A binder for this site on the lichenan-specific phosphotransferase enzyme IIB component of Gammaproteobacteria has to cover a surface that offers no charged side chains to pair with. Methionines, tyrosines, a proline and a leucine lie among small polar residues and glycines, so the problem is to bury nonpolar surface without leaving hydrogen-bonding groups stranded. Everything said here about binding is inferred from predicted structures, with no measurement behind it.

Target sequence: MTTKIFLCCAAGMSTSMVVNNMLKAAEERKVDVEIKAYSISEFEDVVNQYDICLVAPQVSYKFNDFNKRCEEEGKKCAKINMMLYGTLNGDEILTQALALKSS

Starting minibinder, 78 residues: GLTVDPAGLVYSDEDQREFMRKMQAGDAELDRVAALLDDPDLSELGRAEVHAELRELERNFDRTVRDFHAIGARRAAQ

Predicted complex (target, then binder):
């Protein structure tokens, strides 16, 4: 079963690096995932296609709205930890996302 | 002291504290500015000004993250 994760962001080089590092960690751990980043304006277009929404710090003000929408669709939502995002720690971000799936 | 993270980037405790201070202050400003959109008396011009401020704050976050990463990469190269 493929775990589908999307990051909501304002776009930027740092988000691409986080996604790439998460994908690298998944390959090393042999975890089957699909991970893509989308803008906040794309959220409604994609929320039903994914299992987990991660909200980037730049758009943290959208978290309450996105979490409510995810709950309505039976999906999980969380804010990405600021330090993990700033250090581009894709491995730990992936770990936290996968923990959401099993909760 | 210096911290080496899993990606090989190197940060001092001061670097990390300054980064978190900036991120937390920016997060508080995002919440405050976004809440202005809940005002039913906000004009179209006022709404456009709030959205412009939100975009500026979003760019500031990206800059803060890029600067922090650049510090960690520069230290790692030393």
């Amino acid at each position: 079963m493929t775990t589908k994760i999307f990051l909501c962001c304002a776009a930027g080089m740092s988000t691409s690096m986080v996604v790439n590092n998460m994908l690298k960690a998944a390959e090393e751990r042999k975890v089957d995932v699909e991970i893509k980043a989308y803008s906040i304006s794309e959220f409604e277009d994609v929320v039903n296609q994914y299992d987990i929404c991660l909200v980037a710090p730049q758009v943290s003000y959208k978290f309450n709205d996105f979490n409510k929408r995810c709950e309505e669709e039976g999906k999980k939502c969380a804010k990405i930890n600021m330090m993990l995002y700033g250090t581009l720690n894709g491995d730990e971000i992936l770990t936290q996302a996968l923990a959401l799936k099993s909760s | 002291g210096l911290t080496v993270d899993p990606a090989g980037l190197v940060y001092s405790d001061e670097d990390q504290r300054e980064f978190m201070r900036k991120m937390q202050a920016g997060d508080a400003e995002l919440d405050r500015v976004a809440a202005l959109l809940d005002d039913p008396d906000l004009s179209e011009l006022g709404r456009a000004e709030v959205h412009a401020e939100l975009r500026e704050l979003e760019r500031n976050f990206d800059r803060t993250v890029r600067d922090f990463h650049a510090i960690g990469a520069r230290r790692a190269a030393q």

The binder meets the target mainly through two helices, with two short strands alongside. Its first helix lies over target Met82 and Met83 and continues toward target Ser60 and Tyr61. Its second runs back from target Tyr61, past Pro57, Gln58 and Ser14, to the stretch from Tyr85 to Leu88. Each variant makes one change to the reference, meaning the best design up to that point.

## Variant 1: Leu9Tyr

Leu9Tyr, in the binder's second strand, is predicted to be harmless but of no benefit. The leucine only grazes target Thr87, and the tyrosine makes no lasting contact with the target, so little seems to be at stake in the exchange. The starting design remains the reference.

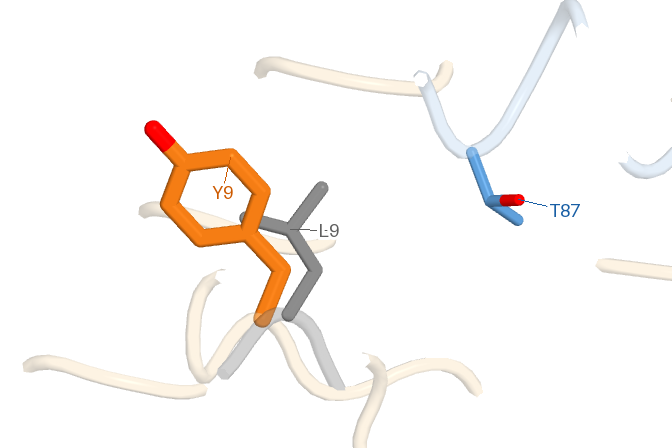
Leu9Tyr beside target Thr87, with the old side chain in gray, the new one in orange and the target in blue. Dashes in these pictures mark polar contacts in a single prediction; the discussion ignores those that don't recur across predictions.

## Variant 2: His69Met

His69Met, in the second helix, is expected to leave affinity about the same. Methionine rests against target Met17 and Leu88, just as histidine does. A flexible nonpolar chain is compatible with these neighbors but apparently offers them nothing extra, and the change is not kept.

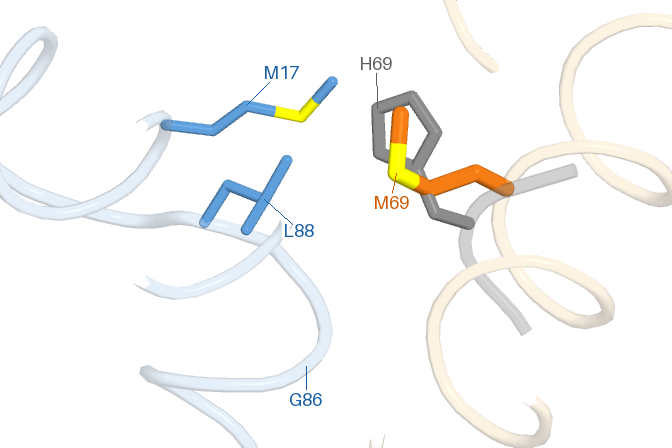
His69Met with target Met17, Gly86 and Leu88.

## Variant 3: Leu54Tyr

Leu54Tyr, in the second helix, is predicted to diminish binding. The leucine lies against target Tyr61, whereas the variant cannot be placed reliably on the target, leaving its contacts unknown. The larger, stiffer side chain may not fit beside the target's ring. Leucine stays.

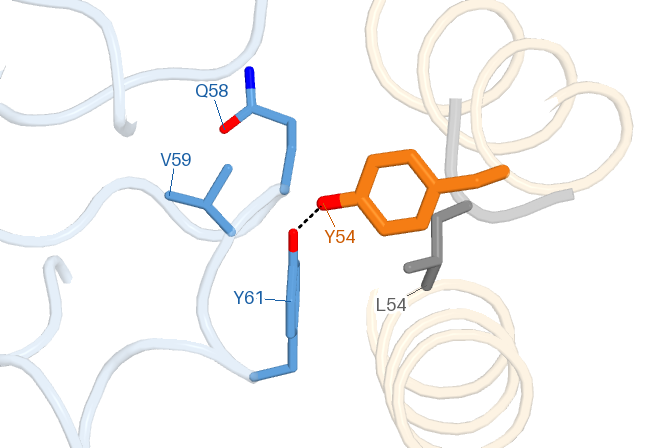
Leu54Tyr near target Gln58, Val59 and Tyr61.

## Variant 4: Gln24Pro

Gln24Pro is computed to be strongly unfavorable and is dropped. The glutamine, in the first helix, makes only marginal contact with target Met82, yet with proline there is no trustworthy model of the complex. Proline lacks a backbone amide hydrogen and tends to bend helices, so it probably disturbs the support for binder Met20, Met23 and Asp27, all of which meet the target.

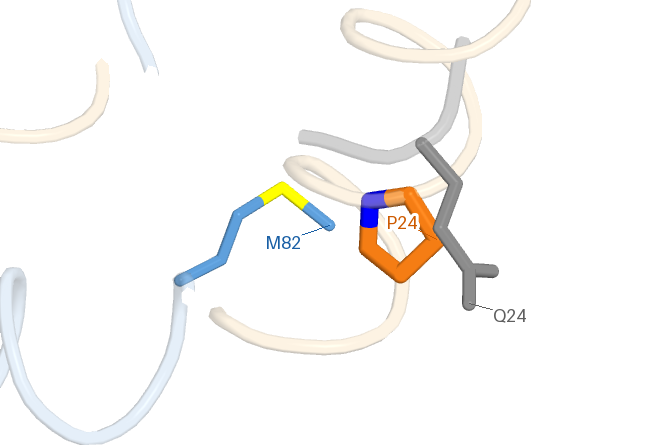
Gln24Pro next to target Met82.

## Variant 5: Asp5Phe

Asp5Phe, in the first strand, is predicted to boost binding greatly. Aspartate scarcely reaches target Thr87, while phenylalanine settles against it. The ring plausibly covers the threonine's methyl group, and it also replaces a charge that would be costly to shield from water. This variant becomes the reference.

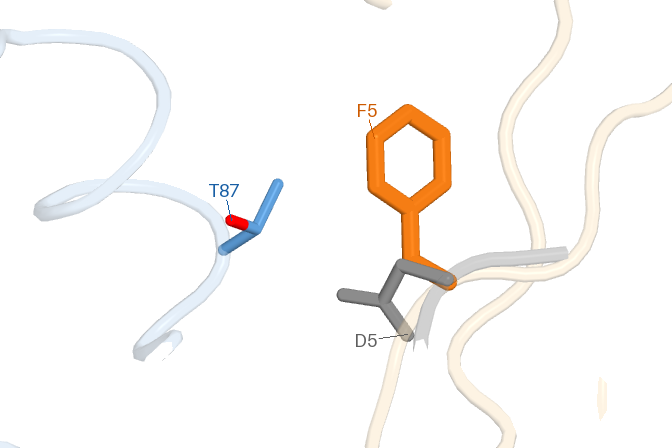
Asp5Phe alongside target Thr87.

## Variant 6: His69Asn

With His69Asn, predicted binding is essentially unchanged. Asparagine retains the second helix's contact with target Leu88 and gives up the one with target Met17, which suggests that reaching the methionine matters little from this position. The reference keeps its histidine.

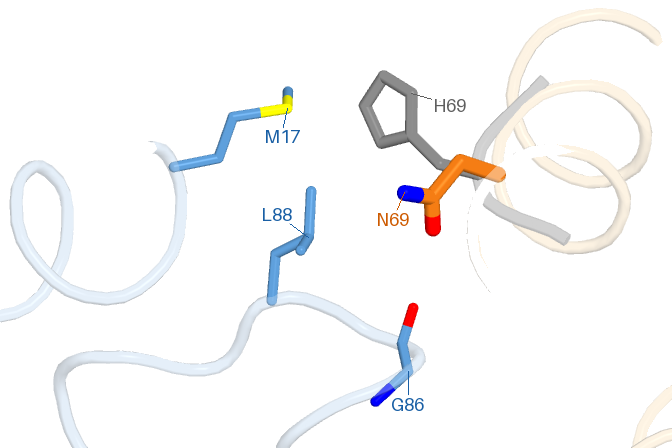
His69Asn among target Met17, Gly86 and Leu88.

## Variant 7: Phe61Tyr

Phe61Tyr, midway along the second helix, underperforms in silico and is set aside. Both rings sit against target Pro57 and Gln58, but in the variant binder Glu58 loses touch with target Gln58, and binder Val65 with target Ser14. The added hydroxyl may need more room than is available, nudging the helix away from its other partners.

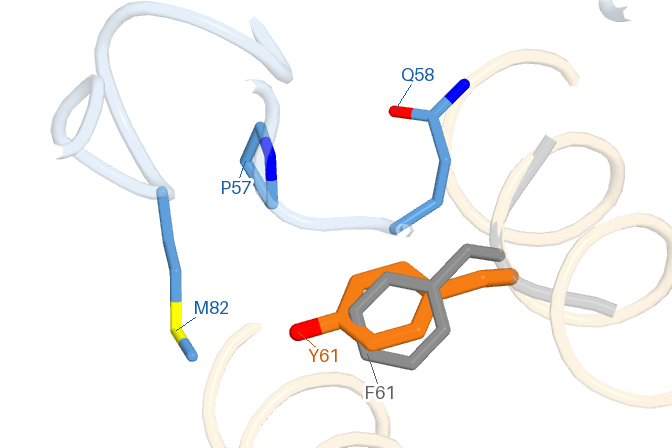
Phe61Tyr with target Pro57, Gln58 and Met82.

## Variant 8: Phe68Gly

Phe68Gly, in the second helix, is expected to reduce affinity. The ring covers target Met83, Gly86 and Thr87, and glycine holds on to none of them. The surroundings readjust: binder Phe5 and Met23 gain contact with target Met83, and binder Val65 with target Gly86, while binder Gln16, Met23 and His69 part from target Met83, Pro57 and Met17, respectively. The new contacts apparently cannot replace the ring, and glycine may also loosen the helix. Phenylalanine is retained.

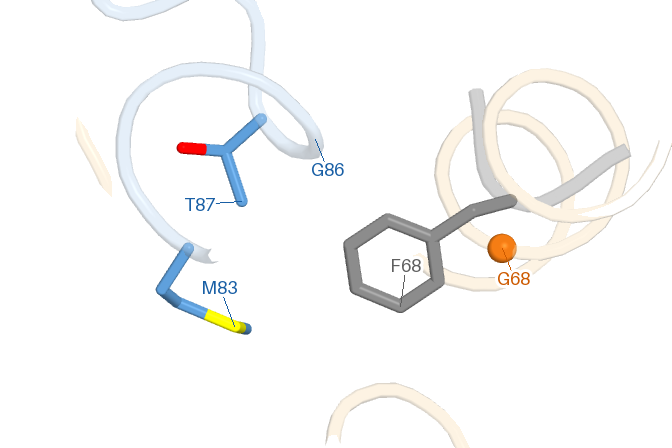
Phe68Gly opposite target Met83, Gly86 and Thr87.

## Variant 9: Leu54Gly

Leu54Gly is predicted to be harmful, so the reference stands. Removing the side chain ends this position's steady contact with target Tyr61 and puts a poor helix former in the second helix. Since tyrosine also does worse here, a medium-sized nonpolar residue seems the best match among those tried.

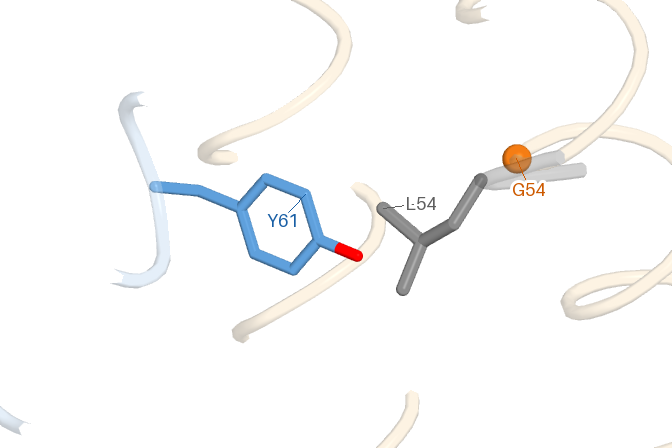
Leu54Gly beside target Tyr61.

## Variant 10: Phe5His

Phe5His is computed to be unfavorable. Histidine still reaches from the first strand to target Thr87, so the partner is the same. Its smaller, more polar ring probably provides poorer nonpolar cover, and phenylalanine stays in place.

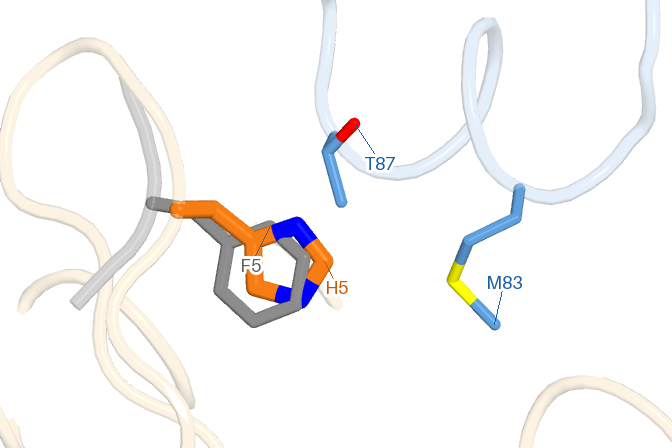
Phe5His next to target Thr87.

## Variant 11: Glu58Ser

Glu58Ser, in the second helix, performs on a par with the reference in silico. Glutamate touches target Ala10, Gln58 and Val59 and forms a hydrogen bond to target Tyr61. Serine engages only target Gln58, lying against it and hydrogen bonding to its backbone. That new bond may offset the lost reach, but with no net gain the change is not adopted.

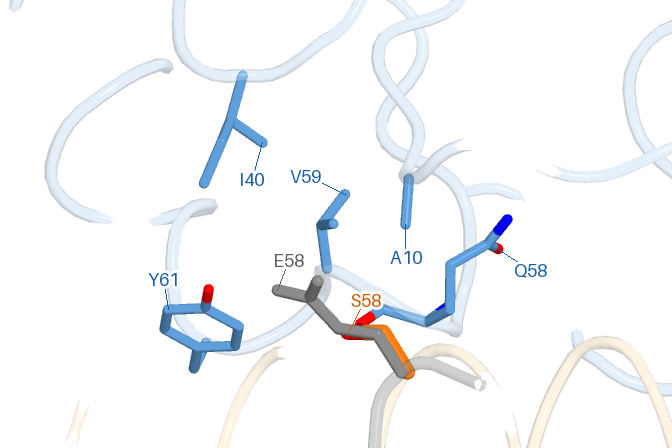
Glu58Ser with target Ala10, Ile40, Gln58, Val59 and Tyr61.

## Variant 12: Asp62Glu

Asp62Glu, also in the second helix, is expected to enhance affinity. Aspartate lies against target Gly12 and hydrogen bonds to both the backbone and the side chain of target Ser14. Glutamate preserves these interactions and adds a bond to the backbone of target Met13. A target helix begins here, and the free amide groups in a helix's first turn are natural partners for a carboxylate. The extra methylene likely brings the charge into better reach of them. The change joins Asp5Phe in the new reference.

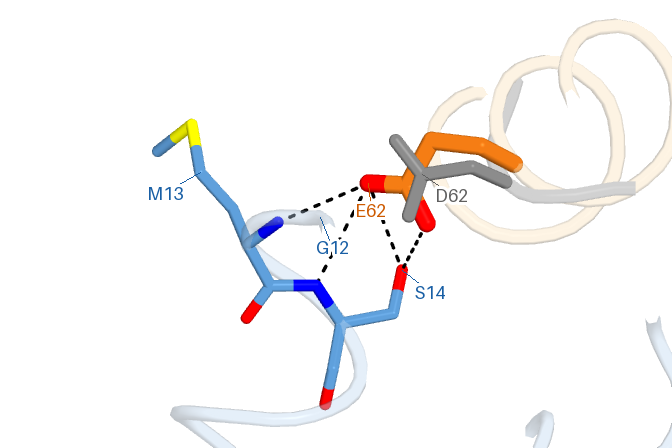
Asp62Glu at target Gly12, Met13 and Ser14.

## Variant 13: His69Ile

His69Ile is predicted to be helpful and is carried forward. Both side chains contact target Leu88, and the differences appear elsewhere. Binder Ala7 and Leu9 now also meet that leucine, and binder Glu58 leans on target Tyr61, while binder Leu30 and Glu58 lose contact with target Gln58. The compact, branched isoleucine may help a nonpolar cluster close around target Leu88. Methionine and asparagine bring no gain at this position, which hints that shape matters, although both are compared with earlier references.

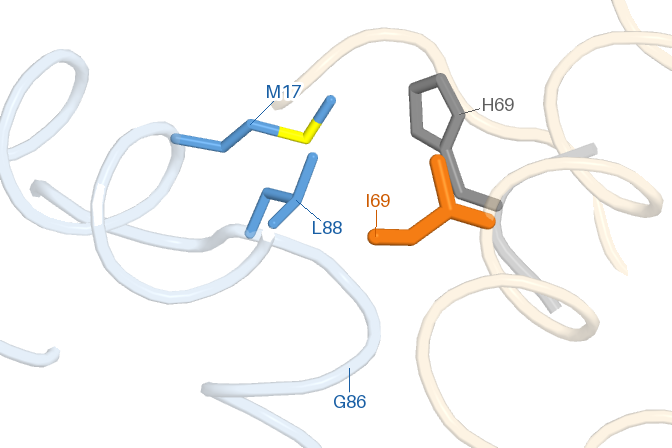
His69Ile near target Met17, Gly86 and Leu88.

## Variant 14: Asp31Asn

Asp31Asn, in the first helix, is computed to be neutral. Aspartate only brushes target Tyr61, and the uncharged amide makes fuller contact with it. Neither that contact nor the loss of the charge appears to count for much, so aspartate remains.

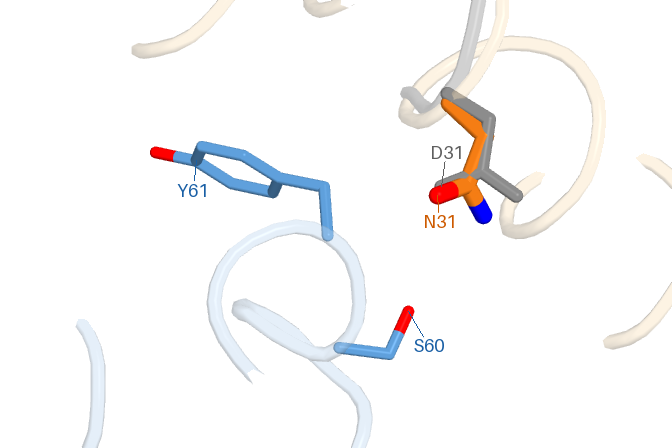
Asp31Asn with target Ser60 and Tyr61.

## Variant 15: Leu30Met

Leu30Met makes no appreciable difference to expected affinity. From the first helix, leucine contacts target Tyr61, and the longer methionine reaches target Gln58 as well. The cost of ordering a more flexible chain may cancel any benefit from the extra contact. The reference is unchanged.

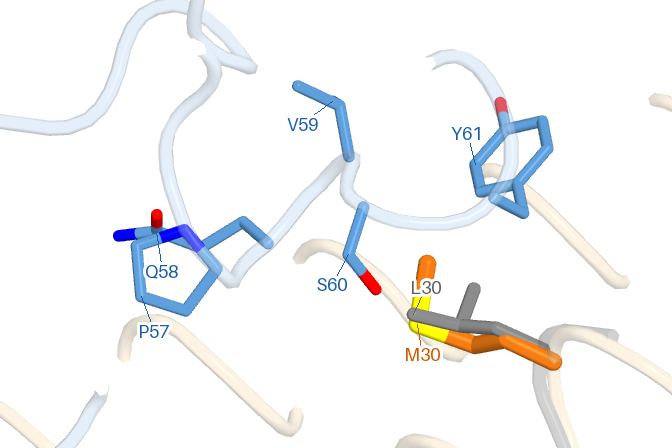
Leu30Met along the target stretch from Pro57 to Tyr61.

## Variant 16: Phe5Leu

Phe5Leu is predicted to diminish binding sharply and is discarded. Leucine still touches target Thr87, so the contacts alone do not explain the drop. Taken with aspartate and histidine, the result suggests that being nonpolar is not enough at this strand position, and that phenylalanine's broad, flat ring matters too.

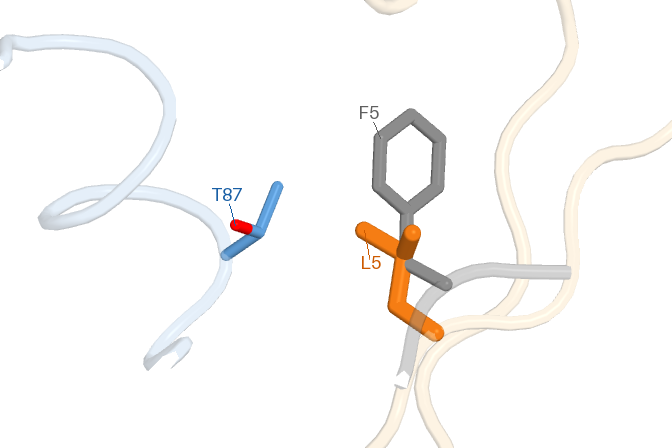
Phe5Leu beside target Thr87.

## Variant 17: Phe61Val

Phe61Val outperforms the reference in silico and takes its place. Valine meets target Pro57 and Gln58, the same partners as phenylalanine, with much less bulk. The order of valine, then phenylalanine, then tyrosine is consistent with a tight space, where a smaller nonpolar group lets the second helix sit more comfortably.

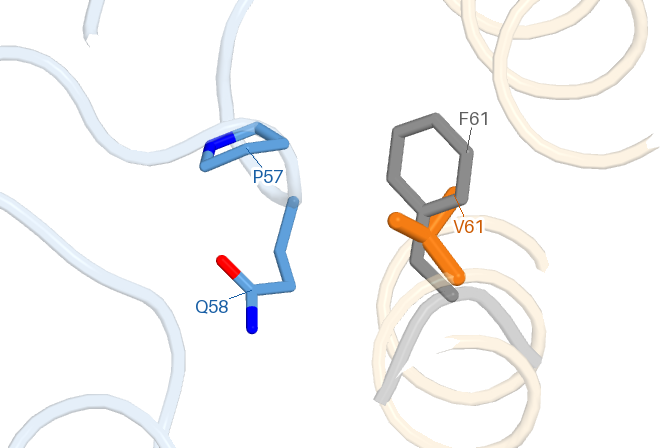
Phe61Val facing target Pro57 and Gln58.

## Variant 18: Leu30Ala

Leu30Ala is predicted to be harmless, with no advantage that would carry it forward. Even alanine's methyl group maintains contact with target Tyr61. As methionine is also neutral here, this first-helix position appears tolerant of size among nonpolar residues.

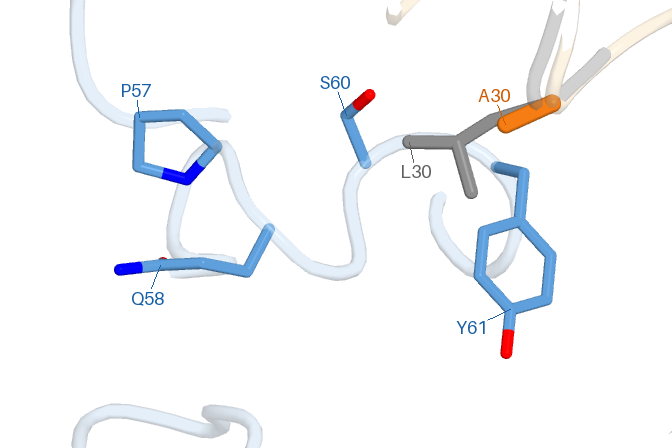
Leu30Ala with target Pro57, Gln58, Ser60 and Tyr61.

## The resulting design

The best design overall is variant 17, which combines Asp5Phe, Phe61Val, Asp62Glu and His69Ile. It far outperforms the starting design in silico, and its interface is modelled with confidence.

Final sequence: GLTVFPAGLVYSDEDQREFMRKMQAGDAELDRVAALLDDPDLSELGRAEVHAELRELERNVERTVRDFIAIGARRAAQ

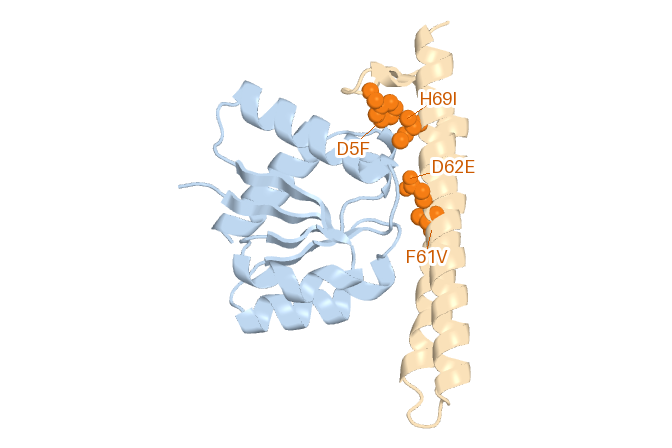
The whole final complex, with the target in pale blue, the binder in pale orange and the side chains that differ from the start as orange spheres.

## What this target wants from a binder

The predictions favor nonpolar cover over the target stretch from Met82 to Leu88. Binder position 5 does best with phenylalanine against target Thr87, the largest improvement in the series. Binder Phe68 spans target Met83, Gly86 and Thr87, and isoleucine is the preferred residue at binder position 69, beside target Leu88. Binder Phe19, Met20 and Met23 also cover this patch in the model, though no variant tests them.

Around target Pro57, Gln58 and Tyr61, the predictions favor modest aliphatic side chains: valine at binder position 61 and leucine at 54. The favored polar anchor is glutamate at binder position 62, long enough to reach the backbone of both target Met13 and Ser14. Binder positions 9, 30, 31 and 58 tolerate the replacements tried, and an added contact at 30 or 31 does not by itself improve predicted binding.

The models argue against proline within the first helix, glycine at binder positions 54 and 68, tyrosine at 54, aromatic bulk at 61, and aspartate, histidine or leucine in place of the phenylalanine at 5.